The target is a bacterial DinB family protein.

Target sequence: MTHRIPATRTNEDPGTHLNLLVHAWAPRLAALPDELTVARPASGGWSARELLGHLVDSAMINQWRFVEARFREDLVFPPYDQDAWVTAQRWQQHAWAPLVELWRLANLQLAELMAHTPEAIRLKPRLPHNLDRIAWGTVPADRPVTLEHLMVDYVGHMEHHLLQINLQLNSD

Starting binder sequence: MSEKKKKKKIKKLKLRLEQILDLMVHLLEYIEKYEEAIENGEDSKDSKRIVKGAVKYIEQNIEKFIEILNSDDDDDDDKDDKQ

Structure prediction before any mutation:
């Protein structure tokens, strides 16, 4: 287990990275046949529909977090039950093409929010935080973090699952 | 068993390379927007920053490609995620 975003990376322009990632992946996802997106892997885990739906859930929760971070000193946010959300949203039963469009538009808006978050807000060192509980990558709880770190972590998490969708559907 | 891991590694390398190629196509589009801002006499600070950000992301992707190439392990595909 070695995937992480170092807590010391700064001024990374995650909005541009997110925008690029969305544009790179939107046509790949749209080209997938709807019928292939329902299959869950034999080893267990989410189907492509559930994975992409989880990315929509993540976009919605993190949009709230990134806006809220402008109005508070800390970065302490409630975690959420991802499996419960995927089930409640019925992502497994969601048609693929509209789901891809929802994912694309939600993340383009989030990229805009990231890009227009002022540097002073984005790079401010913050304590307390609970990124050790809510971030995808490993984060020490006892050192300050920035909103930008959470934004960079978000982009890495999305990339991880996009790669997972592709590898899962192309496994032999 | 070792052959299956090698095939999975190759798939990951190819997929990473395909992503890098797509990012480079969009870098060209960003460069064109930077050019347009200059040609139109507009403020080009944001479009320049975006070009720099795109190049940095491509660099990070190349670093990850090298990391995969040098890796002998199964990565943590089943990592419980919190985002």
């Amino acid at each position: 287990m070695t995937h992480r975003i170092p807590a010391t990376r700064t001024n990374e322009d995650p909005g541009t990275h997110l925008n690029l990632l969305v544009h790179a992946w939107a046509p790949r996802l749209a080209a997938l046949p709807d019928e292939l997106t329902v299959a869950r892997p034999a080893s267990g885990g989410w189907s492509a529909r559930e994975l992409l739906g989880h990315l929509v859930d993540s976009a919605m929760i993190n949009q709230w977090r990134f806006v809220e971070a402008r109005f508070r000193e800390d970065l302490v946010f409630p975690p959420y039950d991802q499996d419960a959300w995927v089930t409640a949203q019925r992502w497994q039963q969601h048609a693929w093409a509209p789901l891809v469009e929802l994912w694309r538009l939600a993340n383009l808006q989030l990229a805009e929010l990231m890009a227009h978050t002022p540097e002073a807000i984005r790079l401010k060192p913050r304590l307390p935080h609970n990124l050790d509980r809510i971030a995808w990558g490993t984060v020490p709880a006892d050192r300050p973090v920035t909103l930008e770190h959470l934004m960079v972590d978000y982009v890495g998490h999305m990339e991880h699952h996009l790669l997972q969708i592709n590898l899962q559907l192309n496994s032999d | 068993m070792s052959e299956k891991k090698k095939k999975k590694k190759i798939k990951k390398l190819k997929l990473r390379l395909e992503q890098i190629l797509d990012l480079m196509v969009h870098l060209l589009e960003y460069i064109e927007k930077y050019e347009e801002a200059i040609e139109n006499g507009e403020d080009s600070k944001d479009s320049k920053r975006i070009v720099k950000g795109a190049v940095k992301y491509i660099e990070q992707n190349i670093e990850k490609f090298i990391e995969i190439l040098n890796s002998d392990d199964d990565d943590d595909d089943d990592k419980d995620d919190k985002q």

All structures and effects described here are computed predictions, not measurements, and may not reflect real binding.

## Variant 1

When R49K, Y57H and K64E were modeled on the starting binder, the first template, the complex was greatly destabilized and could not be placed reliably. In helix 2, R49 and K64 had formed salt bridges with target D13 and E159, while Y57 lay against target H17 and L20 and hydrogen-bonded to E159. Reversing the charge at 64 may have repelled E159.

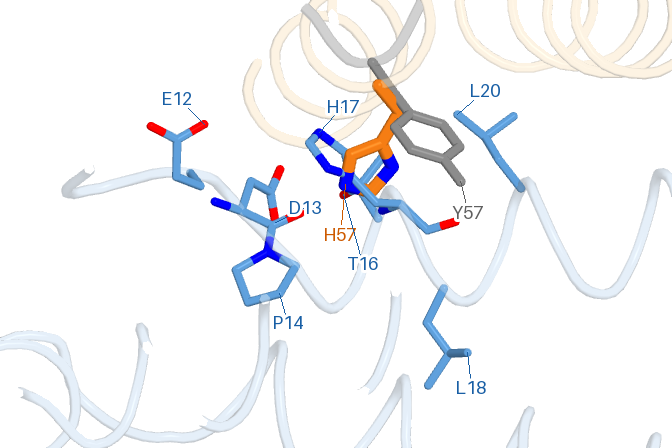
Y57H overlaid on the earlier pose near target H17 and L20, with the old side chain gray, the new orange and target residues blue. In every panel, a dashed line is a polar contact in that particular model; the text counts only contacts that most of the models share.

## Variant 2

Under K56L and Q83H, predicted binding was far worse, with no dependable pose. Leucine could not keep K56's salt bridge to target E12. The binder's terminal Q83 had hydrogen-bonded to target N62 and D153 and nestled against W136 and H157, a setting that a rigid ring may fit poorly.

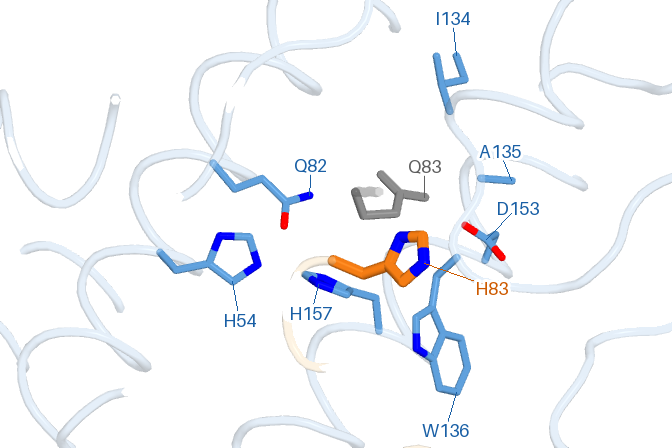
Q83H overlaid on the earlier pose near target W136, D153 and H157.

## Variant 3

Following E67D and D76E, the binder was expected to hold about as tightly as the template, which was retained. Both substitutions preserved charge at peripheral positions: 67 in helix 2 had no steady contact, and D76 in the tail had only grazed target H160.

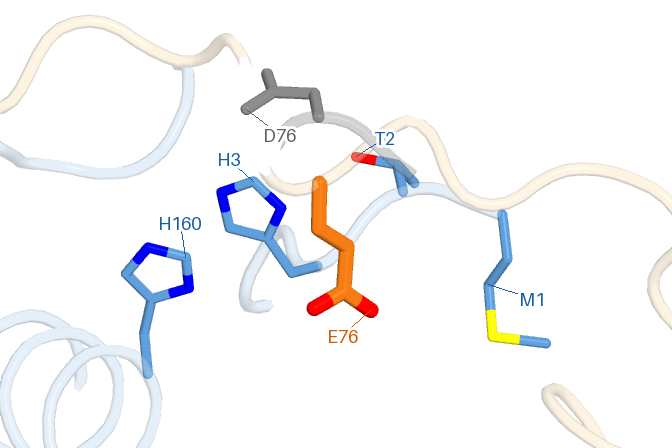
D76E near target H160.

## Variant 4

Predicted binding by the L15R, L23V and K64R variant trailed far behind the template's, and its position was uncertain. In helix 1, L15 had rested on target W25, L163, N166 and L167, and L23 on target L20. K64R kept its charge, but L15R brought one to a largely hydrophobic patch, a plausible cause of the loss.

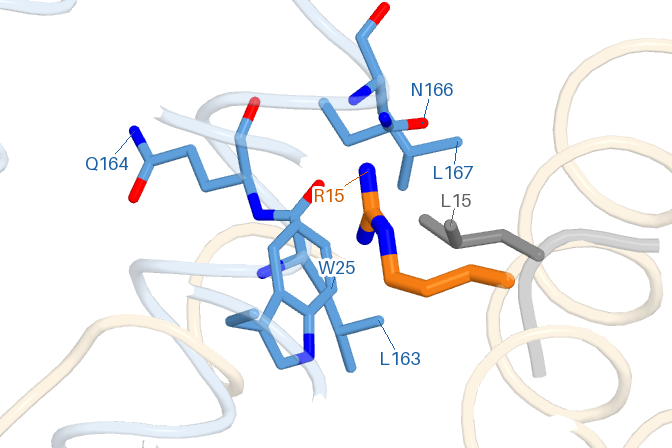
L15R overlaid on the earlier pose near target W25, L163 and L167.

## Variant 5

The L23N, D77H and D81K variant was predicted to reduce affinity. Polar N23 only brushed target L20, where leucine had packed. In the tail, K81 lost the aspartate's hydrogen bonds to target H54, H157 and H161. Binder H77 gained packing on target Q164, apparently too little to compensate.

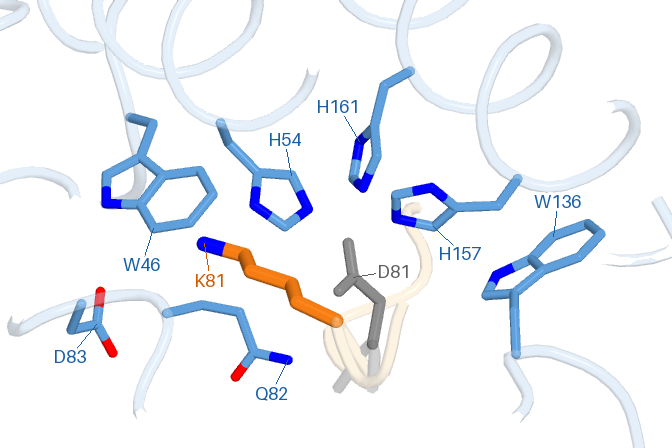
D81K near target H54, H157 and H161.

## Variant 6

With Q19M, I50L and K82L, the model suggested severely compromised binding and offered no trustworthy pose. Methionine could not reproduce Q19's hydrogen bonds to target W25 and E159. Binder K82 had lain along target R133, I134 and A135 and hydrogen-bonded to the D132 backbone, which a leucine side chain cannot do. I50 had been marginal.

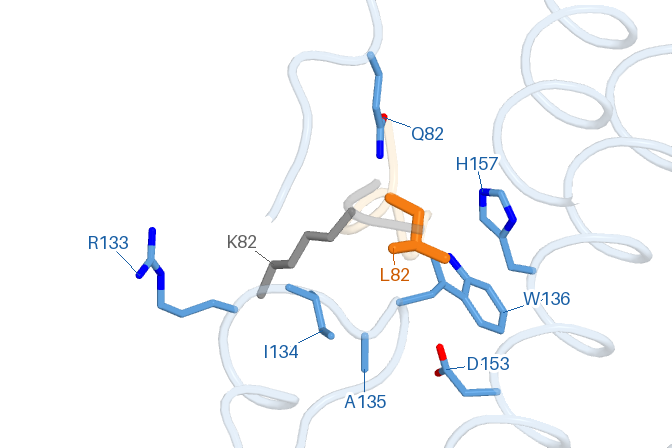
K82L near target R133, I134 and A135.

## Variant 7

When H26Q and E36D were modeled, the complex was stabilized, and this variant became the template. In helix 1, H26 had packed on target L20 and H23; Q26 kept the L20 packing and added a hydrogen bond to its backbone. Elsewhere, binder R49 gained a hydrogen bond to target T16, while E18 lost its salt bridge to target R28. Position 36 had no steady contact, so the flexible amide at 26 seemed the likelier contributor, though it was not tested alone.

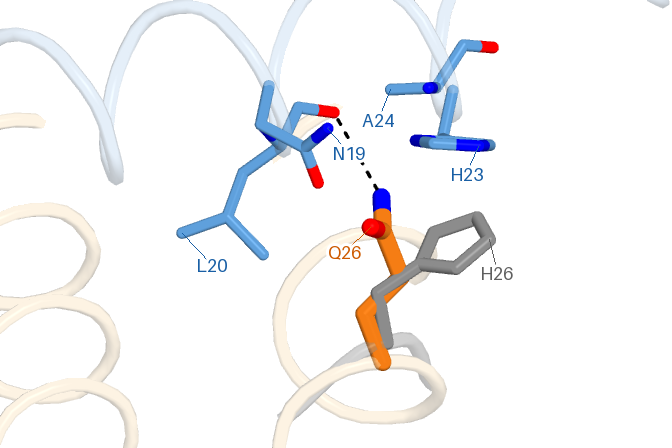
H26Q near target L20 and H23.

## Variant 8

Under L15F, Y57L and D80I, computed binding was much worse, and the binder's placement was unresolved. Phenylalanine may have crowded the target's W25 and L163 patch, while leucine removed the ring that had covered target H17 and L20. Binder D80 had only skimmed target W136.

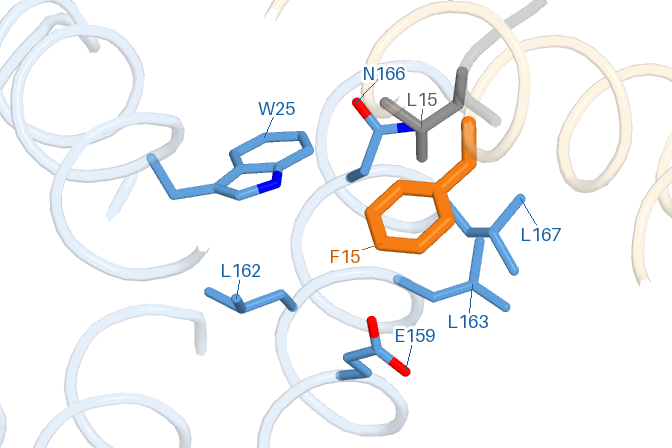
L15F near target W25, L163 and L167.

## Variant 9

Following Y30R, Y57F and K64V, the binder was predicted to hold far less tightly, with no reliable pose. Y30 in helix 1 had hydrogen-bonded to target N19 and packed on L20, a nonpolar neighbor that arginine may suit poorly. The other substitutions removed two polar links to target E159 at once.

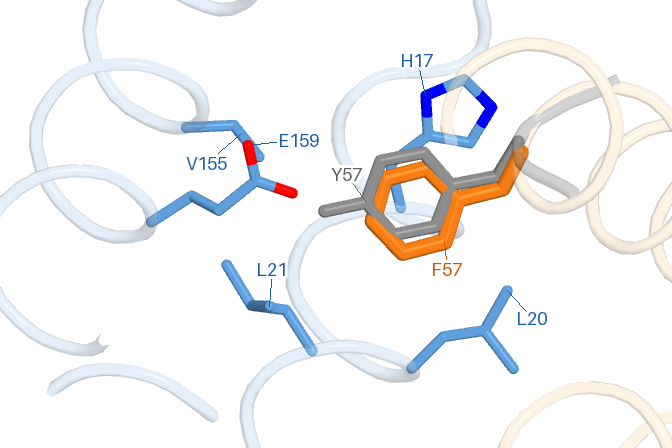
Y57F overlaid on the earlier pose near target H17, L20 and E159.

## Variant 10

Modeled binding by the R16K, E18Y and I50M variant fell well below the template's, without a credible pose. Lysine could in principle have kept R16's salt bridge to target E159, E18 had bonded to target R28 only through backbone, and I50 had scarcely reached target T16. These contacts did not explain so large a loss.

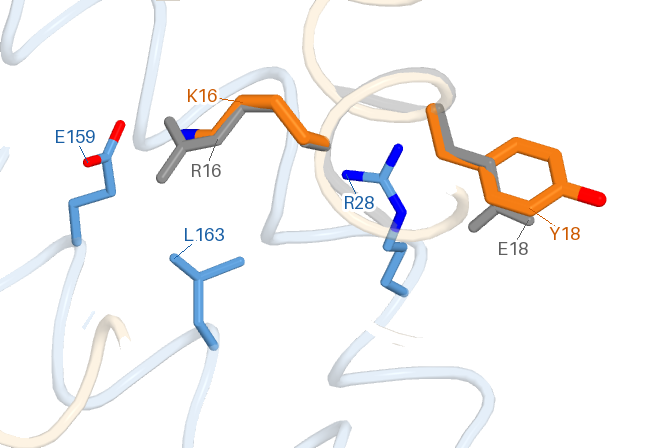
R16K and E18Y overlaid on the earlier pose near target R28 and E159.

## Variant 11

R16Y, K56R and D77E together were predicted to reduce affinity sharply. Binder Y16 packed on target L163 but gave up the salt bridge to E159, perhaps the main cost. R56 lost the lysine's hydrogen bond to the target N11 backbone, and E77 lost a faint contact with target H160.

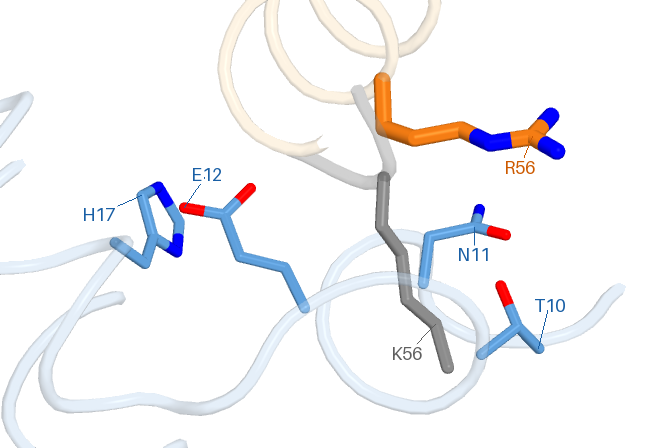
K56R near target N11 and E12.

## Variant 12

With L15I and K56R, expected binding was essentially untouched, so the template stood. Isoleucine, similar to leucine in size and hydrophobicity, covered the same target patch. R56 formed a salt bridge with target E12 but approached the positive R9, effects that may have offset each other. K56R was therefore unlikely to explain the previous variant's loss by itself.

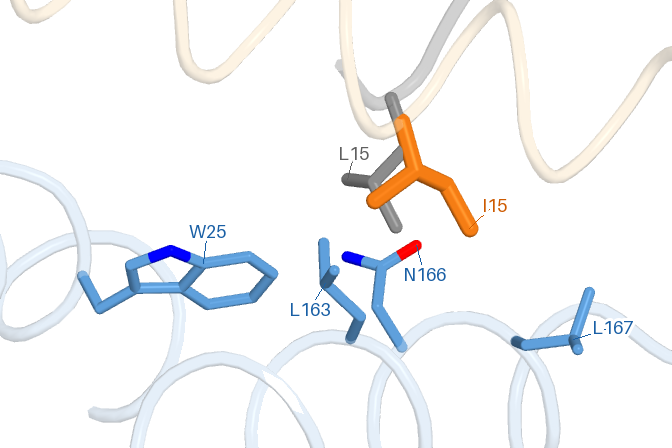
L15I near target W25, L163, N166 and L167.

## Variant 13

When Q26F and Y57L were modeled, the complex was strongly destabilized and its arrangement uncertain. Phenylalanine could not donate Q26's hydrogen bond to the target L20 backbone, and position 57 again lost its ring. Both substitutions altered the packing around L20, so either could have been responsible.

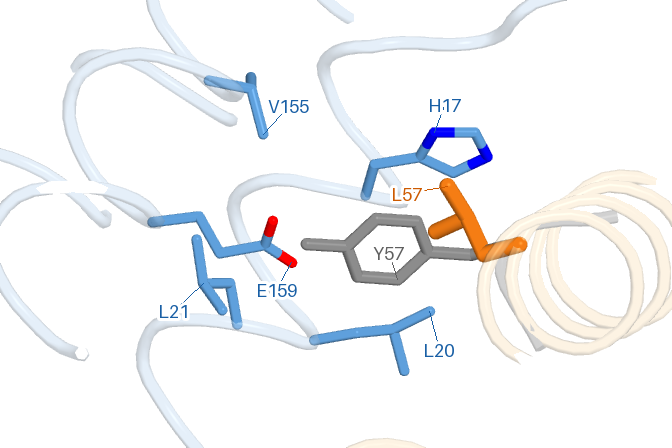
Y57L overlaid on the earlier pose near target H17 and L20.

## Variant 14

Under E18R and Q83Y, predicted binding was far worse, and no pose could be trusted. Arginine at 18 may have repelled target R28. Tyrosine at 83, like histidine earlier, probably could not reproduce the glutamine's hydrogen bonds to target N62 and D153.

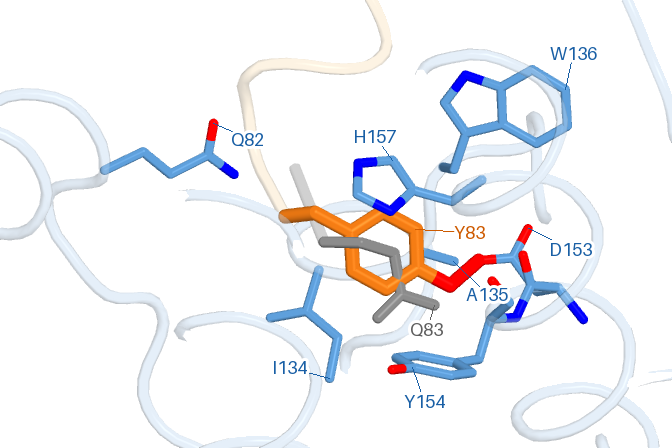
Q83Y near target W136, D153 and H157.

## Variant 15

Following Q19I, K56R and Q60L, the binder was expected to hold more tightly, and this variant became the template. I19 traded hydrogen bonds to target W25 and E159 for packing on W25 and R28. L60 exchanged a hydrogen bond to target E12 for packing on R9, while R56 again paired with E12 close to R9.

Since K56R had brought no gain alongside L15I, the new nonpolar packing probably helped. Methionine at 19 had not fared likewise, but it differed in shape and accompanying substitutions. Binder Y57 and K64 both lost their bonds to target E159, so those links appeared dispensable here.

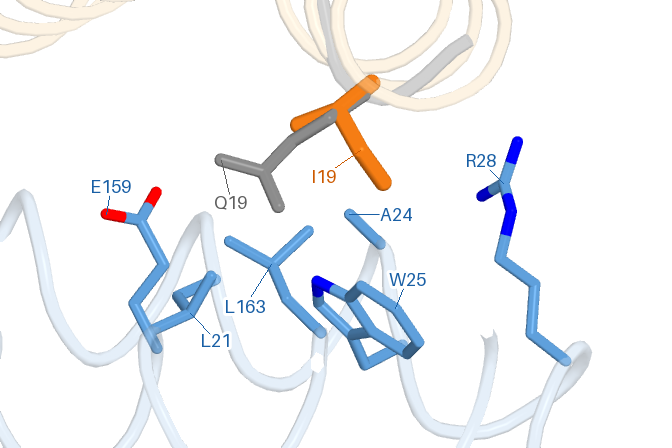
Q19I near target W25, R28 and E159.

## Variant 16

Predicted binding by the R49D and A54Y variant lagged far behind the template's. D49 lost the arginine's salt bridge to target D13 and hydrogen bond to T16. Y54 only grazed target L20, where the small alanine had packed. The binder shifted, perhaps through charge repulsion or crowding, and its K11, K12 and L15 lost contacts with target N170, L167 and W25, respectively.

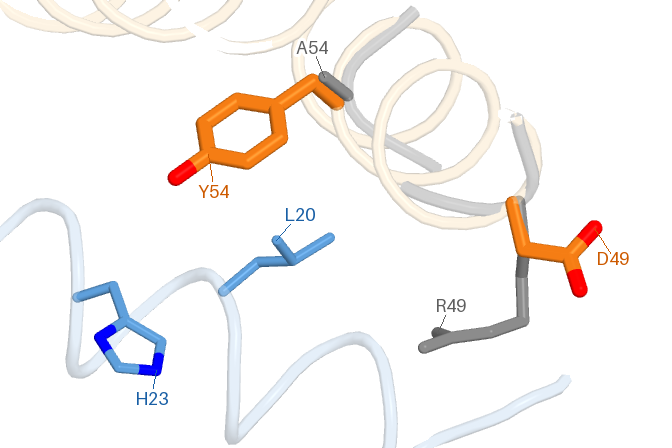
A54Y and R49D, with the old binder overlaid on the new pose, near target L20 and H23.

## What the predictions favor

The best design was variant 15, carrying Q19I, H26Q, E36D, K56R and Q60L. It had a confidently modeled interface and was predicted to bind far better than the starting binder.

Final sequence: MSEKKKKKKIKKLKLRLEIILDLMVQLLEYIEKYEDAIENGEDSKDSKRIVKGAVRYIELNIEKFIEILNSDDDDDDDKDDKQ

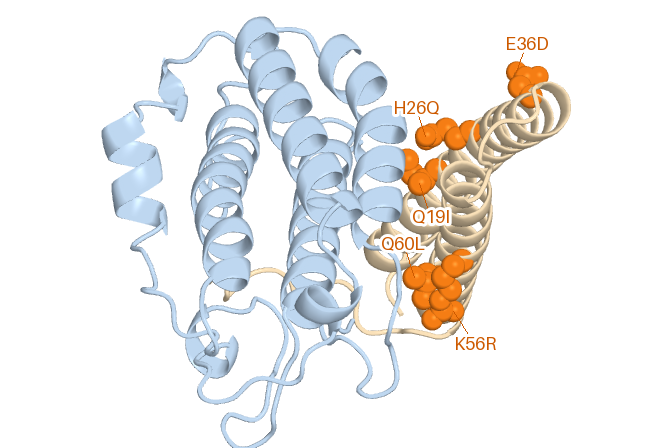
The final complex, with the target pale blue, the binder pale orange and side chains that differ from the start as orange spheres.

Because substitutions always came in groups, preferences at single positions remained inferences. The predictions favored leucine or isoleucine at binder position 15 and isoleucine at 19 against the target's W25 patch, and leucine at 60 against target R9. Around target L20, they favored L23, Q26, Y30, a small residue at 54 and tyrosine at 57, every replacement of which came with a large predicted loss.

The favored charges were complementary: binder K11, R16, R49 and R56 faced target D172, E159, D13 and E12, respectively, and binder D22 faced target R28. In the tail, the predictions favored keeping K82 along target R133 to A135 and Q83 bonded to target N62 and D153. The case for binder D81 was weaker, since its histidine contacts were absent from the final model.

The predictions argued against charge or extra bulk at binder position 15, rings at 54 or 83, and charge reversals beside charged target residues.